# Side-chain chemistry of a minibinder against a bacterial MGMT family protein

The binding site on this bacterial MGMT family protein poses a problem of mixed chemistry. Exposed leucine, methionine and proline side chains lie among arginines and acidic residues, spread over helices and loops. A binder has to cover the nonpolar surface without stripping water from charged groups to which it offers no partner.

Target sequence: MARKPTPVPFMARVLSVVRRIPPGRVATYGDVAALAGRPRAARAVGNIMRGCRRPDVPCHRVIAAGGRLGGYGGREMLKRSLLAAEGVIVSGQRVRELERVRWDP

Starting minibinder, 73 residues: GGDSKEKKELKEAKKAAKKVYKKAAKYIKKNYKDPAKELTNEKLGKIVNKFGPDFSDDAKMVLYVMLSSFIKQ

Structure prediction before any mutation:
């Protein structure tokens, strides 16, 4: 009896979604969670973003609810610098003009 | 203050990425006719690893974003 294929793990689905965020756009943890198939798993997305070390996964483009910058594993200045280089302005702790820069896939 | 370690690490990451940026950008121009069309995020990440194999994660991400911005121009 052939084994059934294992479902794609949630972390892999999250990383796949995040890889699709273009430069100059942002997504919230909730946006990513919904697109990865678990709309109530925003906290789990945040945890995955904190551990992501791959240059092909733009974790800096994922932010907290309401445009709050959110954590980046102690690298907040790097996150701000990367977003600014892509034309996304953070004022205080919030992304400015969130509705304009929010990724709508 | 409490930000001085993070500021130093960011400065070092930018310095490292800048050292190889021109060479990596020249490689992209030489090897891809239309980099914006041909280079996925994953392929660009491989180029980052080629030119910065021993870079910190921060430096790799800085180089990645610099090259991503270069490609869009």

All structures and outcomes here come from computational prediction, and none is measured.

In the starting model, binder helix 1 lies against target M77, L78 and S81, helix 2 reaches target R19, and helix 3 meets target R75, P55, L82, E86 and P23. Every substitution is in the binder. Each mutant is made from, and compared with, the best design so far, called the baseline, and its substitutions carry forward only if it becomes the new baseline.

## 1. Positions 6, 58 and 61

This mutant combines E to K at position 6, D to E at 58 and M to W at 61. Binder E6 hydrogen-bonds to the backbone of target E76 and M77, D58 forms a salt bridge with target R75, and M61 rests on target P55 and L82.

Predicted affinity falls sharply. The mutant cannot be placed reliably, so contacts offer no explanation, although charge reversal near target R75 and the bulk of tryptophan are plausible liabilities.

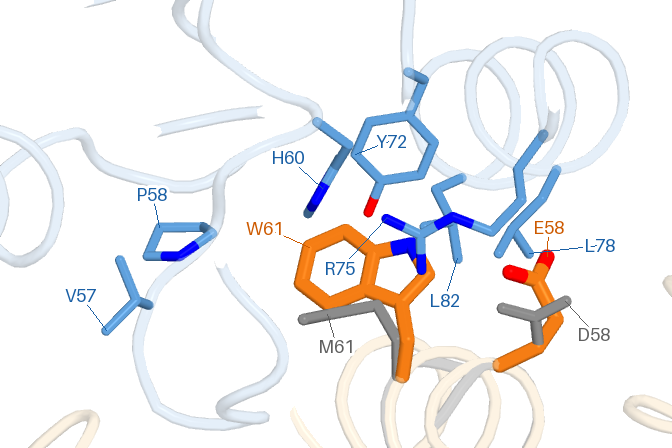
M to W at 61 and D to E at 58 are overlaid on the starting pose, with old side chains gray, new ones orange and target residues, including Y72, R75 and L82, blue. These views use one predicted model apiece and draw its polar contacts as dashes; some don't hold up in repeat predictions, and the text doesn't count them.

## 2. Positions 10, 41 and 69

The substitutions are L to I at position 10, N to R at 41 and S to R at 69. Binder L10 sits against target M77, L78 and S81, N41 hydrogen-bonds to the target R19 backbone, and S69 grazes target A85.

The combination is computed to be unfavorable. No dependable pose emerges, and the cause remains unresolved.

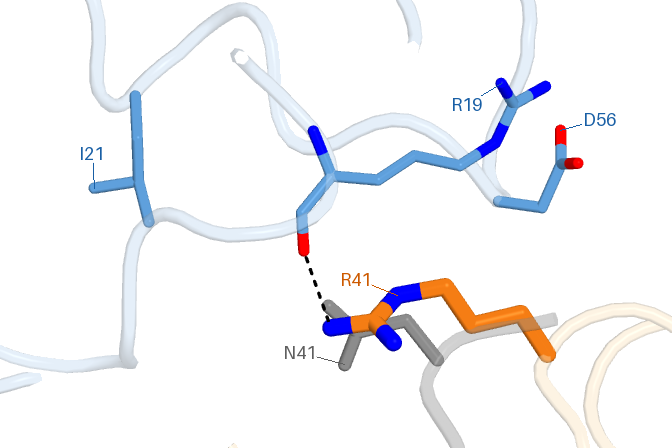
N to R at 41 is shown with target R19, I21 and D56.

## 3. Positions 6, 10 and 42

Here E to L at position 6 accompanies L to D at 10 and E to Y at 42. Binder E6 and L10 both lie on target M77, while E42 only brushes target D56.

Predicted affinity falls steeply, again without a trustworthy pose. Removing both a hydrogen-bonding group and a nonpolar contact from helix 1 may be responsible.

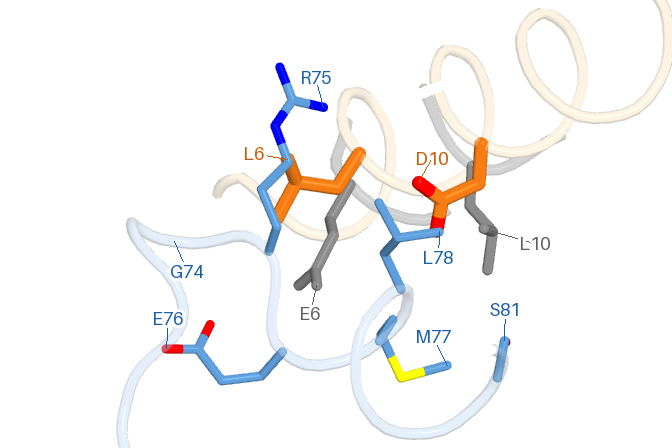
E to L at 6 and L to D at 10 appear beside target R75, M77, L78 and S81.

## 4. Positions 9, 61, 64 and 72

This mutant carries E to R at position 9, M to Q at 61, Y to F at 64 and K to R at 72. Binder E9 has no stable partner, M61 touches target P55 and L82, Y64 target P55, and K72 target P23.

The set is computed to be strongly favorable and becomes the baseline. Binder R9 hydrogen-bonds to the target G74 backbone, F64 covers target P55 and D56, and R72 stays on target P23. Q61 retains target L82 and adds hydrogen bonds to target Y72 and R75, suggesting that an amide suits this partly polar spot, though no substitution is isolated here. Binder E6 also ends up near the like charge of target E76.

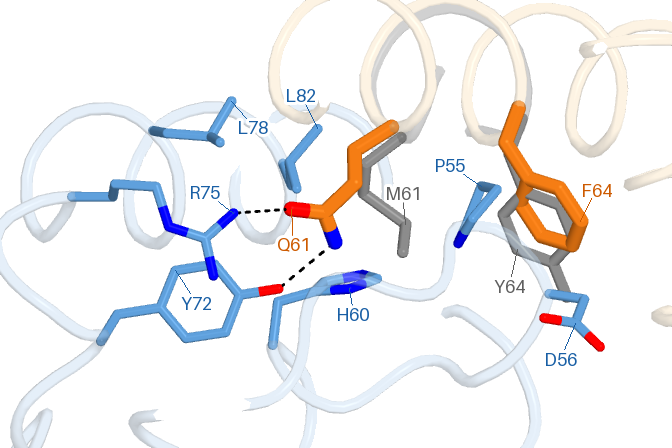
M to Q at 61 and Y to F at 64 are shown among target P55, D56, Y72, R75 and L82.

## 5. Position 41

The sole substitution is N to R at position 41, in helix 2, where asparagine bonds to the target R19 backbone and touches target D56.

Predicted affinity falls a long way. Arginine keeps the backbone bond but leaves target D56 and lies against target R19. Repulsion between the two positive charges, without compensation, is the likely cost.

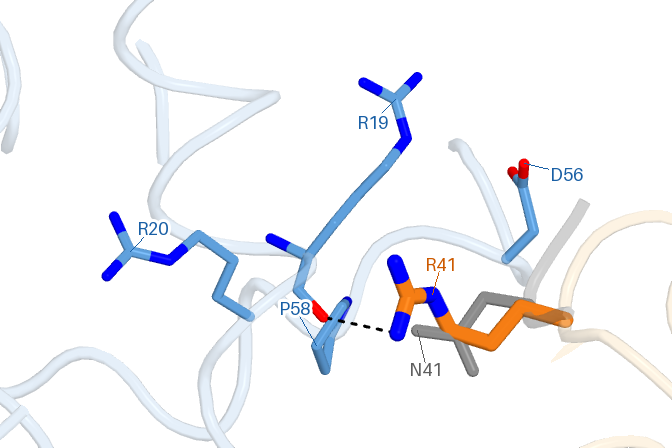
N to R at 41 is drawn with target R19, R20 and D56.

## 6. Position 4

S to D at position 4 alters a helix 1 residue with no lasting target contact.

Predicted affinity is essentially unchanged, and the baseline stands. Aspartate finds no partner either, so its charge probably stays in solvent.

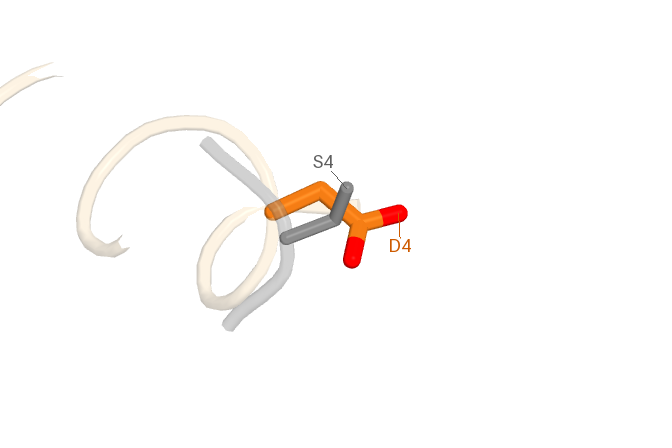
S to D at 4 is shown with no target residue near enough to draw.

## 7. Positions 3, 42, 57 and 72

The mutant joins D to N at position 3, E to R at 42, D to Q at 57 and R to M at 72. Binder D3 skims target M77, and E42 target R19 and D56. D57 rests on target R53, and R72 on target P23.

Together they are computed to be unfavorable. Binder Q57 and M72 preserve their contacts, N3 has none, and Q61 loses its packing against target Y72. R42 brings positive charge near target R19, one possible cause among several.

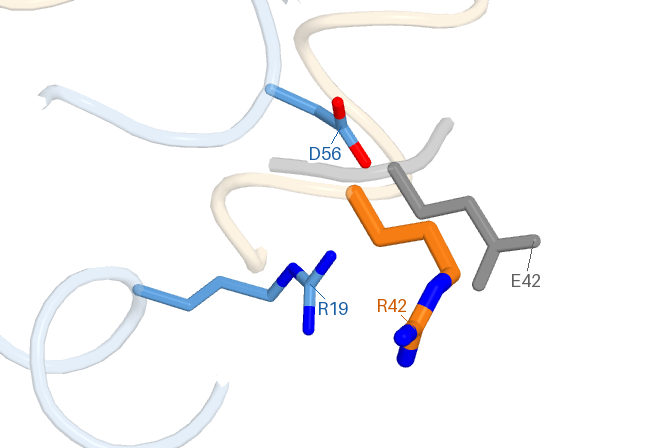
E to R at 42 appears with target R19 and D56.

## 8. Positions 14, 58, 64 and 72

The substitutions are K to D at position 14, D to Y at 58, F to Y at 64 and R to K at 72. Binder K14 hydrogen-bonds to target S81, D58 pairs with target R75, F64 covers target P55 and D56, and R72 meets target P23.

Predicted affinity falls markedly. Binder D14 disengages, Y64 shifts to target P58, and K72 hardly reaches target P23. Y58 lies against target R75 and L78 but cannot form a salt bridge, which may be the main loss. New bonds from binder E6 to the target L78 backbone and from D57 to target R53 do not compensate.

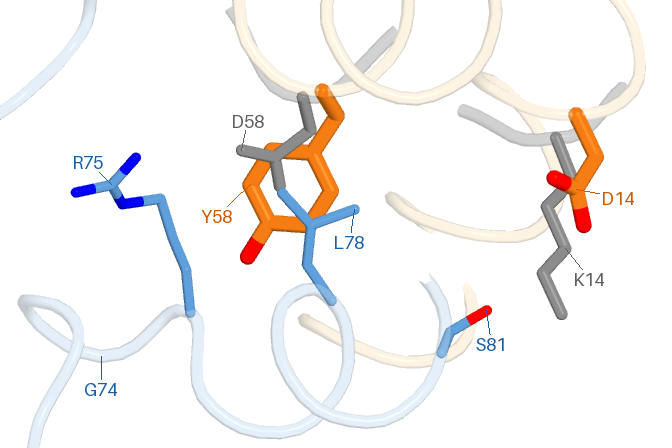
D to Y at 58 and K to D at 14 are shown with target R75, L78 and S81.

## 9. Positions 40, 41 and 69

T to S at position 40, a loop site without steady contact, accompanies N to R at 41 and S to I at 69. Binder N41 touches target R19 and D56, while S69 scarcely reaches target A85.

The result is computed to be roughly neutral, so the baseline is kept. Binder R41 again crowds target R19, D57 leaves target R53, and Q61 exchanges its target R75 bond and Y72 packing for contact with target P55. I69 now packs against target A85, and this nonpolar pairing may offset the arginine's cost.

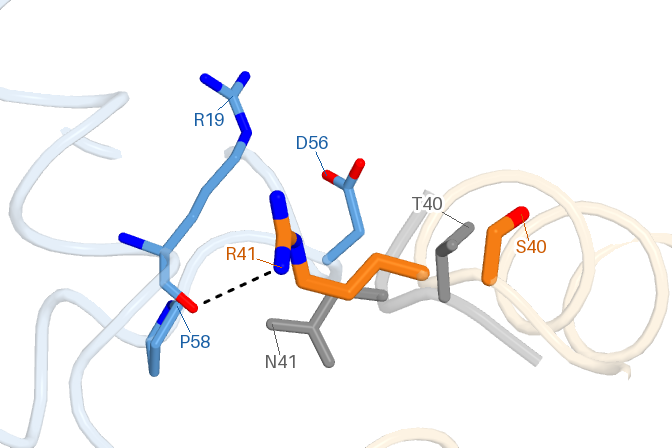
N to R at 41 and T to S at 40 are drawn with target R19, D56 and P58.

## 10. Positions 12, 61, 64 and 72

This mutant has E to K at position 12, Q to M at 61, F to L at 64 and R to K at 72. Binder E12 has no partner, Q61 bonds to target Y72 and R75, F64 covers target P55 and D56, and R72 touches target P23.

Predicted affinity falls. Binder K12 remains free, and K72 adds a bond to the target P23 backbone. However, M61 meets target P55 and L82 without hydrogen bonds, and the smaller L64 only grazes target P55. Either loss could account for the decline.

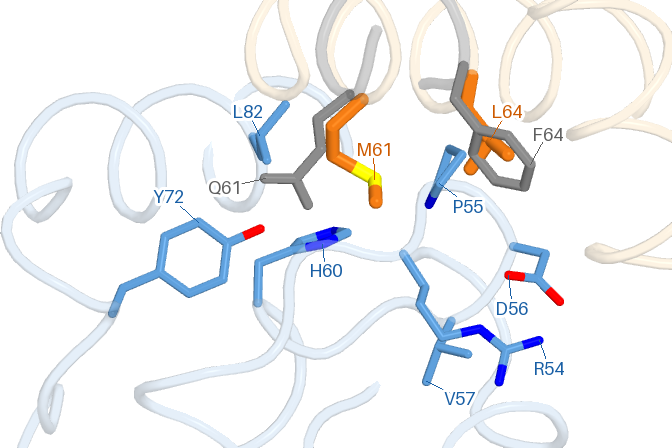
Q to M at 61 and F to L at 64 appear among target P55, D56, Y72 and L82.

## 11. Position 10

L to E at position 10 replaces the helix 1 leucine seated on target M77, L78 and S81.

The substitution is computed to be highly unfavorable. Glutamate still touches target L78 and hydrogen-bonds to S81, but gives up target M77. That bond probably cannot repay the cost of pressing a charge against a nonpolar patch.

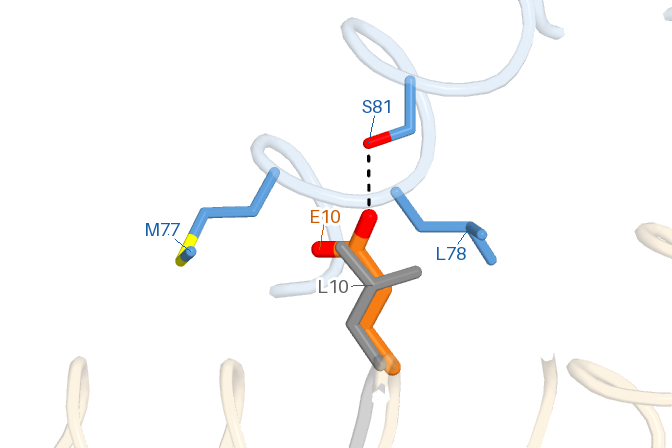
L to E at 10 is shown against target M77, L78 and S81.

## 12. Positions 41, 45 and 69

N to R at position 41 and S to I at 69 now come with G to L at 45. Binder N41 contacts target R19 and D56, whereas G45 and S69 make only glancing contact with target D56 and A85, respectively.

Predicted affinity rises, and this mutant becomes the baseline. Binder L45 and R41 both lie against target D56, although R41 remains beside target R19, and I69 covers target A85. Binder D57 leaves target R53, while Q61 releases target R75, rests on target P55 and hydrogen-bonds to target H60 and Y72. Comparison with mutant 9 points to leucine, which supplies packing surface that glycine lacks, but the two also differ at position 40.

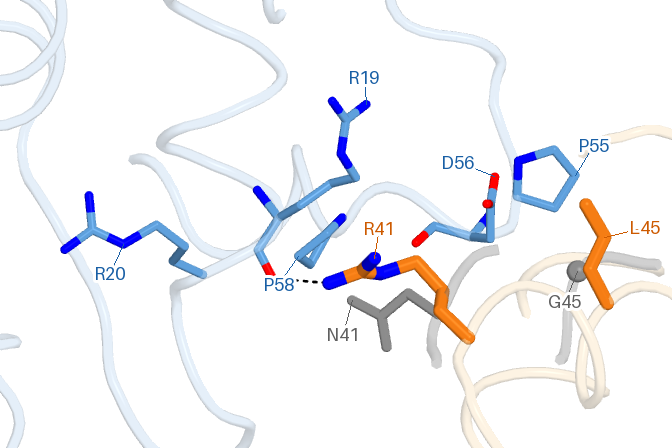
N to R at 41 and G to L at 45 are drawn with target R19, P55 and D56.

## 13. Position 61

Q to M at position 61 stands alone here. The glutamine touches target P55 and L82 and bonds to target H60 and Y72.

The exchange is computed to be unfavorable. Methionine preserves the packing but neither hydrogen bond. Because the side chains are similar in size, the amide's polar contacts are the likely advantage.

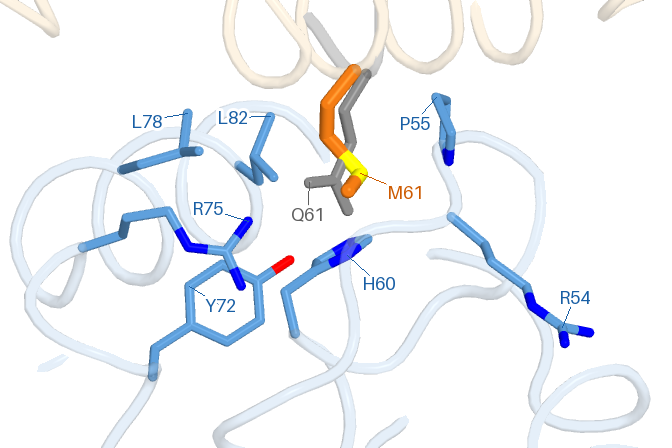
Q to M at 61 appears with target P55, H60, Y72 and L82.

## 14. Positions 6, 45 and 58

The mutant combines E to Y at position 6, L to Y at 45 and D to E at 58. Binder E6 bonds to the backbone of target E76 and M77, L45 touches target D56, and D58 pairs with target R75.

Predicted affinity falls heavily. Binder Y6 lies on target R75 and M77 without the backbone bonds, Y45 spans target P55 and D56, and E58 keeps target L78 but loses the salt bridge. Binder R9, L10 and Q61 also shed contacts. Lost polar bonds probably contribute, and glutamate may be too long at 58 despite its matching charge.

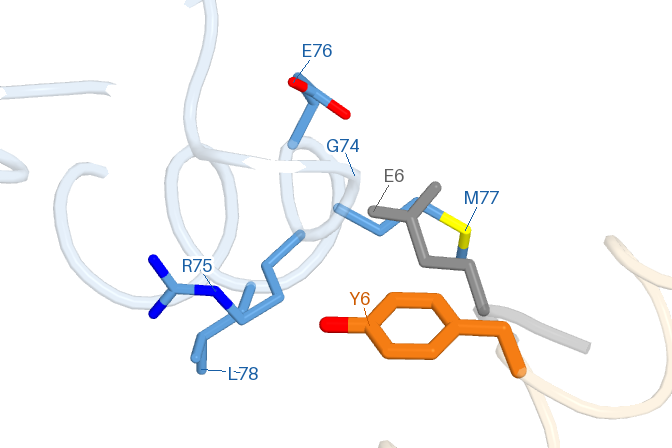
E to Y at 6 is shown beside target R75, E76 and M77.

## 15. Position 13

A to I at position 13 enlarges a helix 1 residue that has no consistent target contact.

This is computed to be favorable, giving a new baseline. Isoleucine reaches target L78, plausibly extending the nonpolar surface that binder L10 presents one turn away. Elsewhere, binder D57 regains target R53, and R9 loses its bond to target G74.

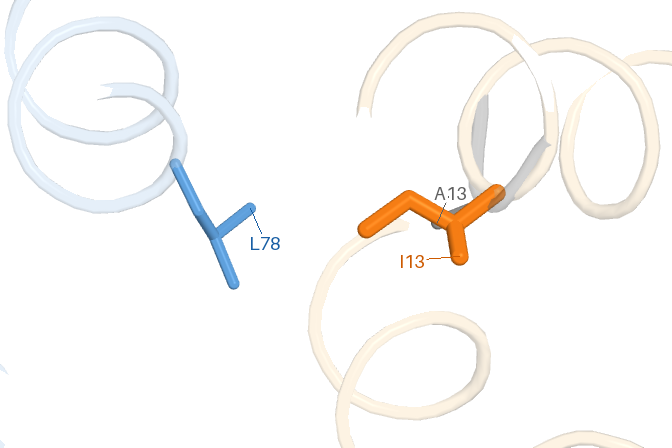
A to I at 13 is drawn with target L78.

## 16. Position 14

K to I at position 14 replaces the lysine that hydrogen-bonds to target S81.

Predicted affinity holds about level, and lysine stays. Isoleucine makes no steady contact, so the bond appears to be worth little, and its loss alone is unlikely to explain mutant 8.

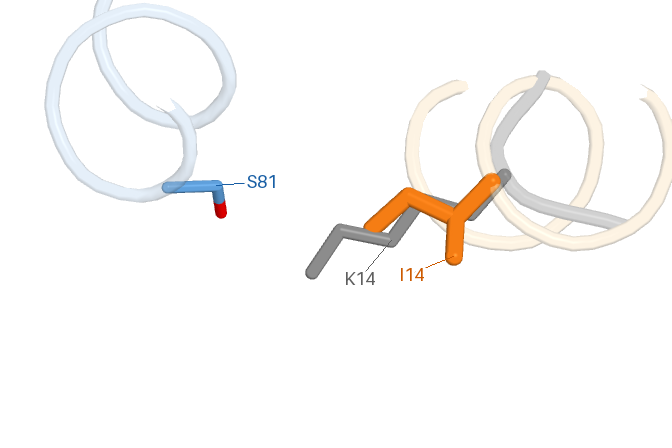
K to I at 14 appears with target S81.

## 17. Position 3

D to M at position 3 changes a residue that just brushes target M77.

The substitution is computed to be about neutral and is not retained. Methionine touches target M77 just as lightly, probably because the position is too peripheral for useful packing.

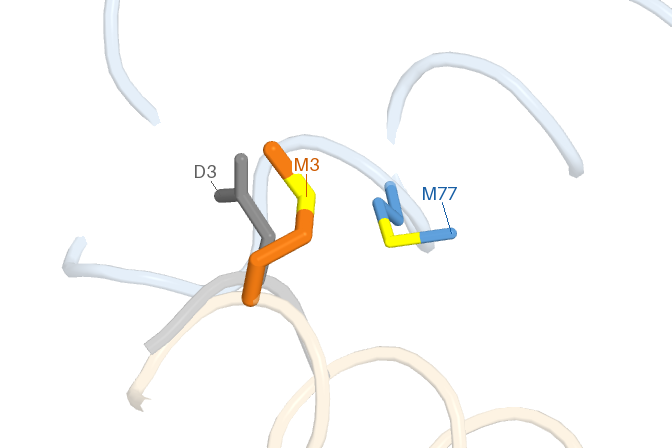
D to M at 3 is shown near target M77.

## What the predictions favor

The best design is mutant 15, which also inherits the substitutions of mutants 4 and 12. Its interface is modelled with confidence, and its predicted affinity is far above that of the start.

Final sequence: GGDSKEKKRLKEIKKAAKKVYKKAAKYIKKNYKDPAKELTREKLLKIVNKFGPDFSDDAKQVLFVMLSIFIRQ

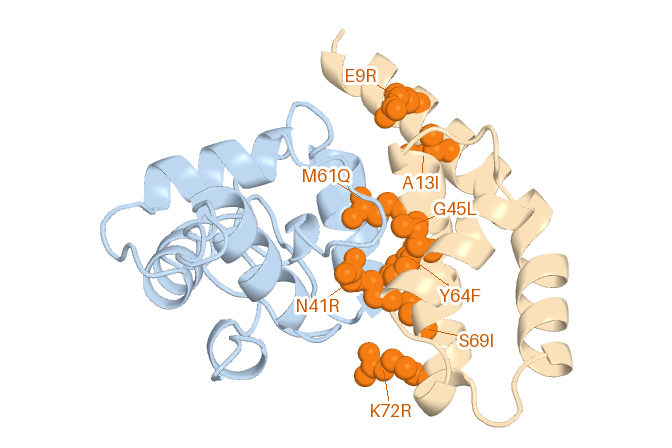
The final complex shows the target in pale blue and the binder in pale orange, with side chains that differ from the start as orange spheres.

The clearest preferences come from single substitutions. The predictions favor aliphatic side chains at binder positions 10 and 13, over the nonpolar patch around target L78. At 61 they favor glutamine, which packs between target P55 and L82 while bonding to target H60 and Y72.

Combined substitutions support, less directly, binder E6 against the backbone of target E76 and M77, and the short acid D58 against target R75. They also point to binder L45 and F64 over target D56, and I69 on target A85. Binder positions 3, 4 and 14 tolerate the single changes tried.

The predictions argue against an acid at position 10 and against trading the polar bonds at 6, 58 or 61 for packing alone. Positive charge beside target R19 is best avoided unless compensated, as it appears to be when binder R41 is accompanied by L45 and I69 and, in the final model, forms a salt bridge with target D56.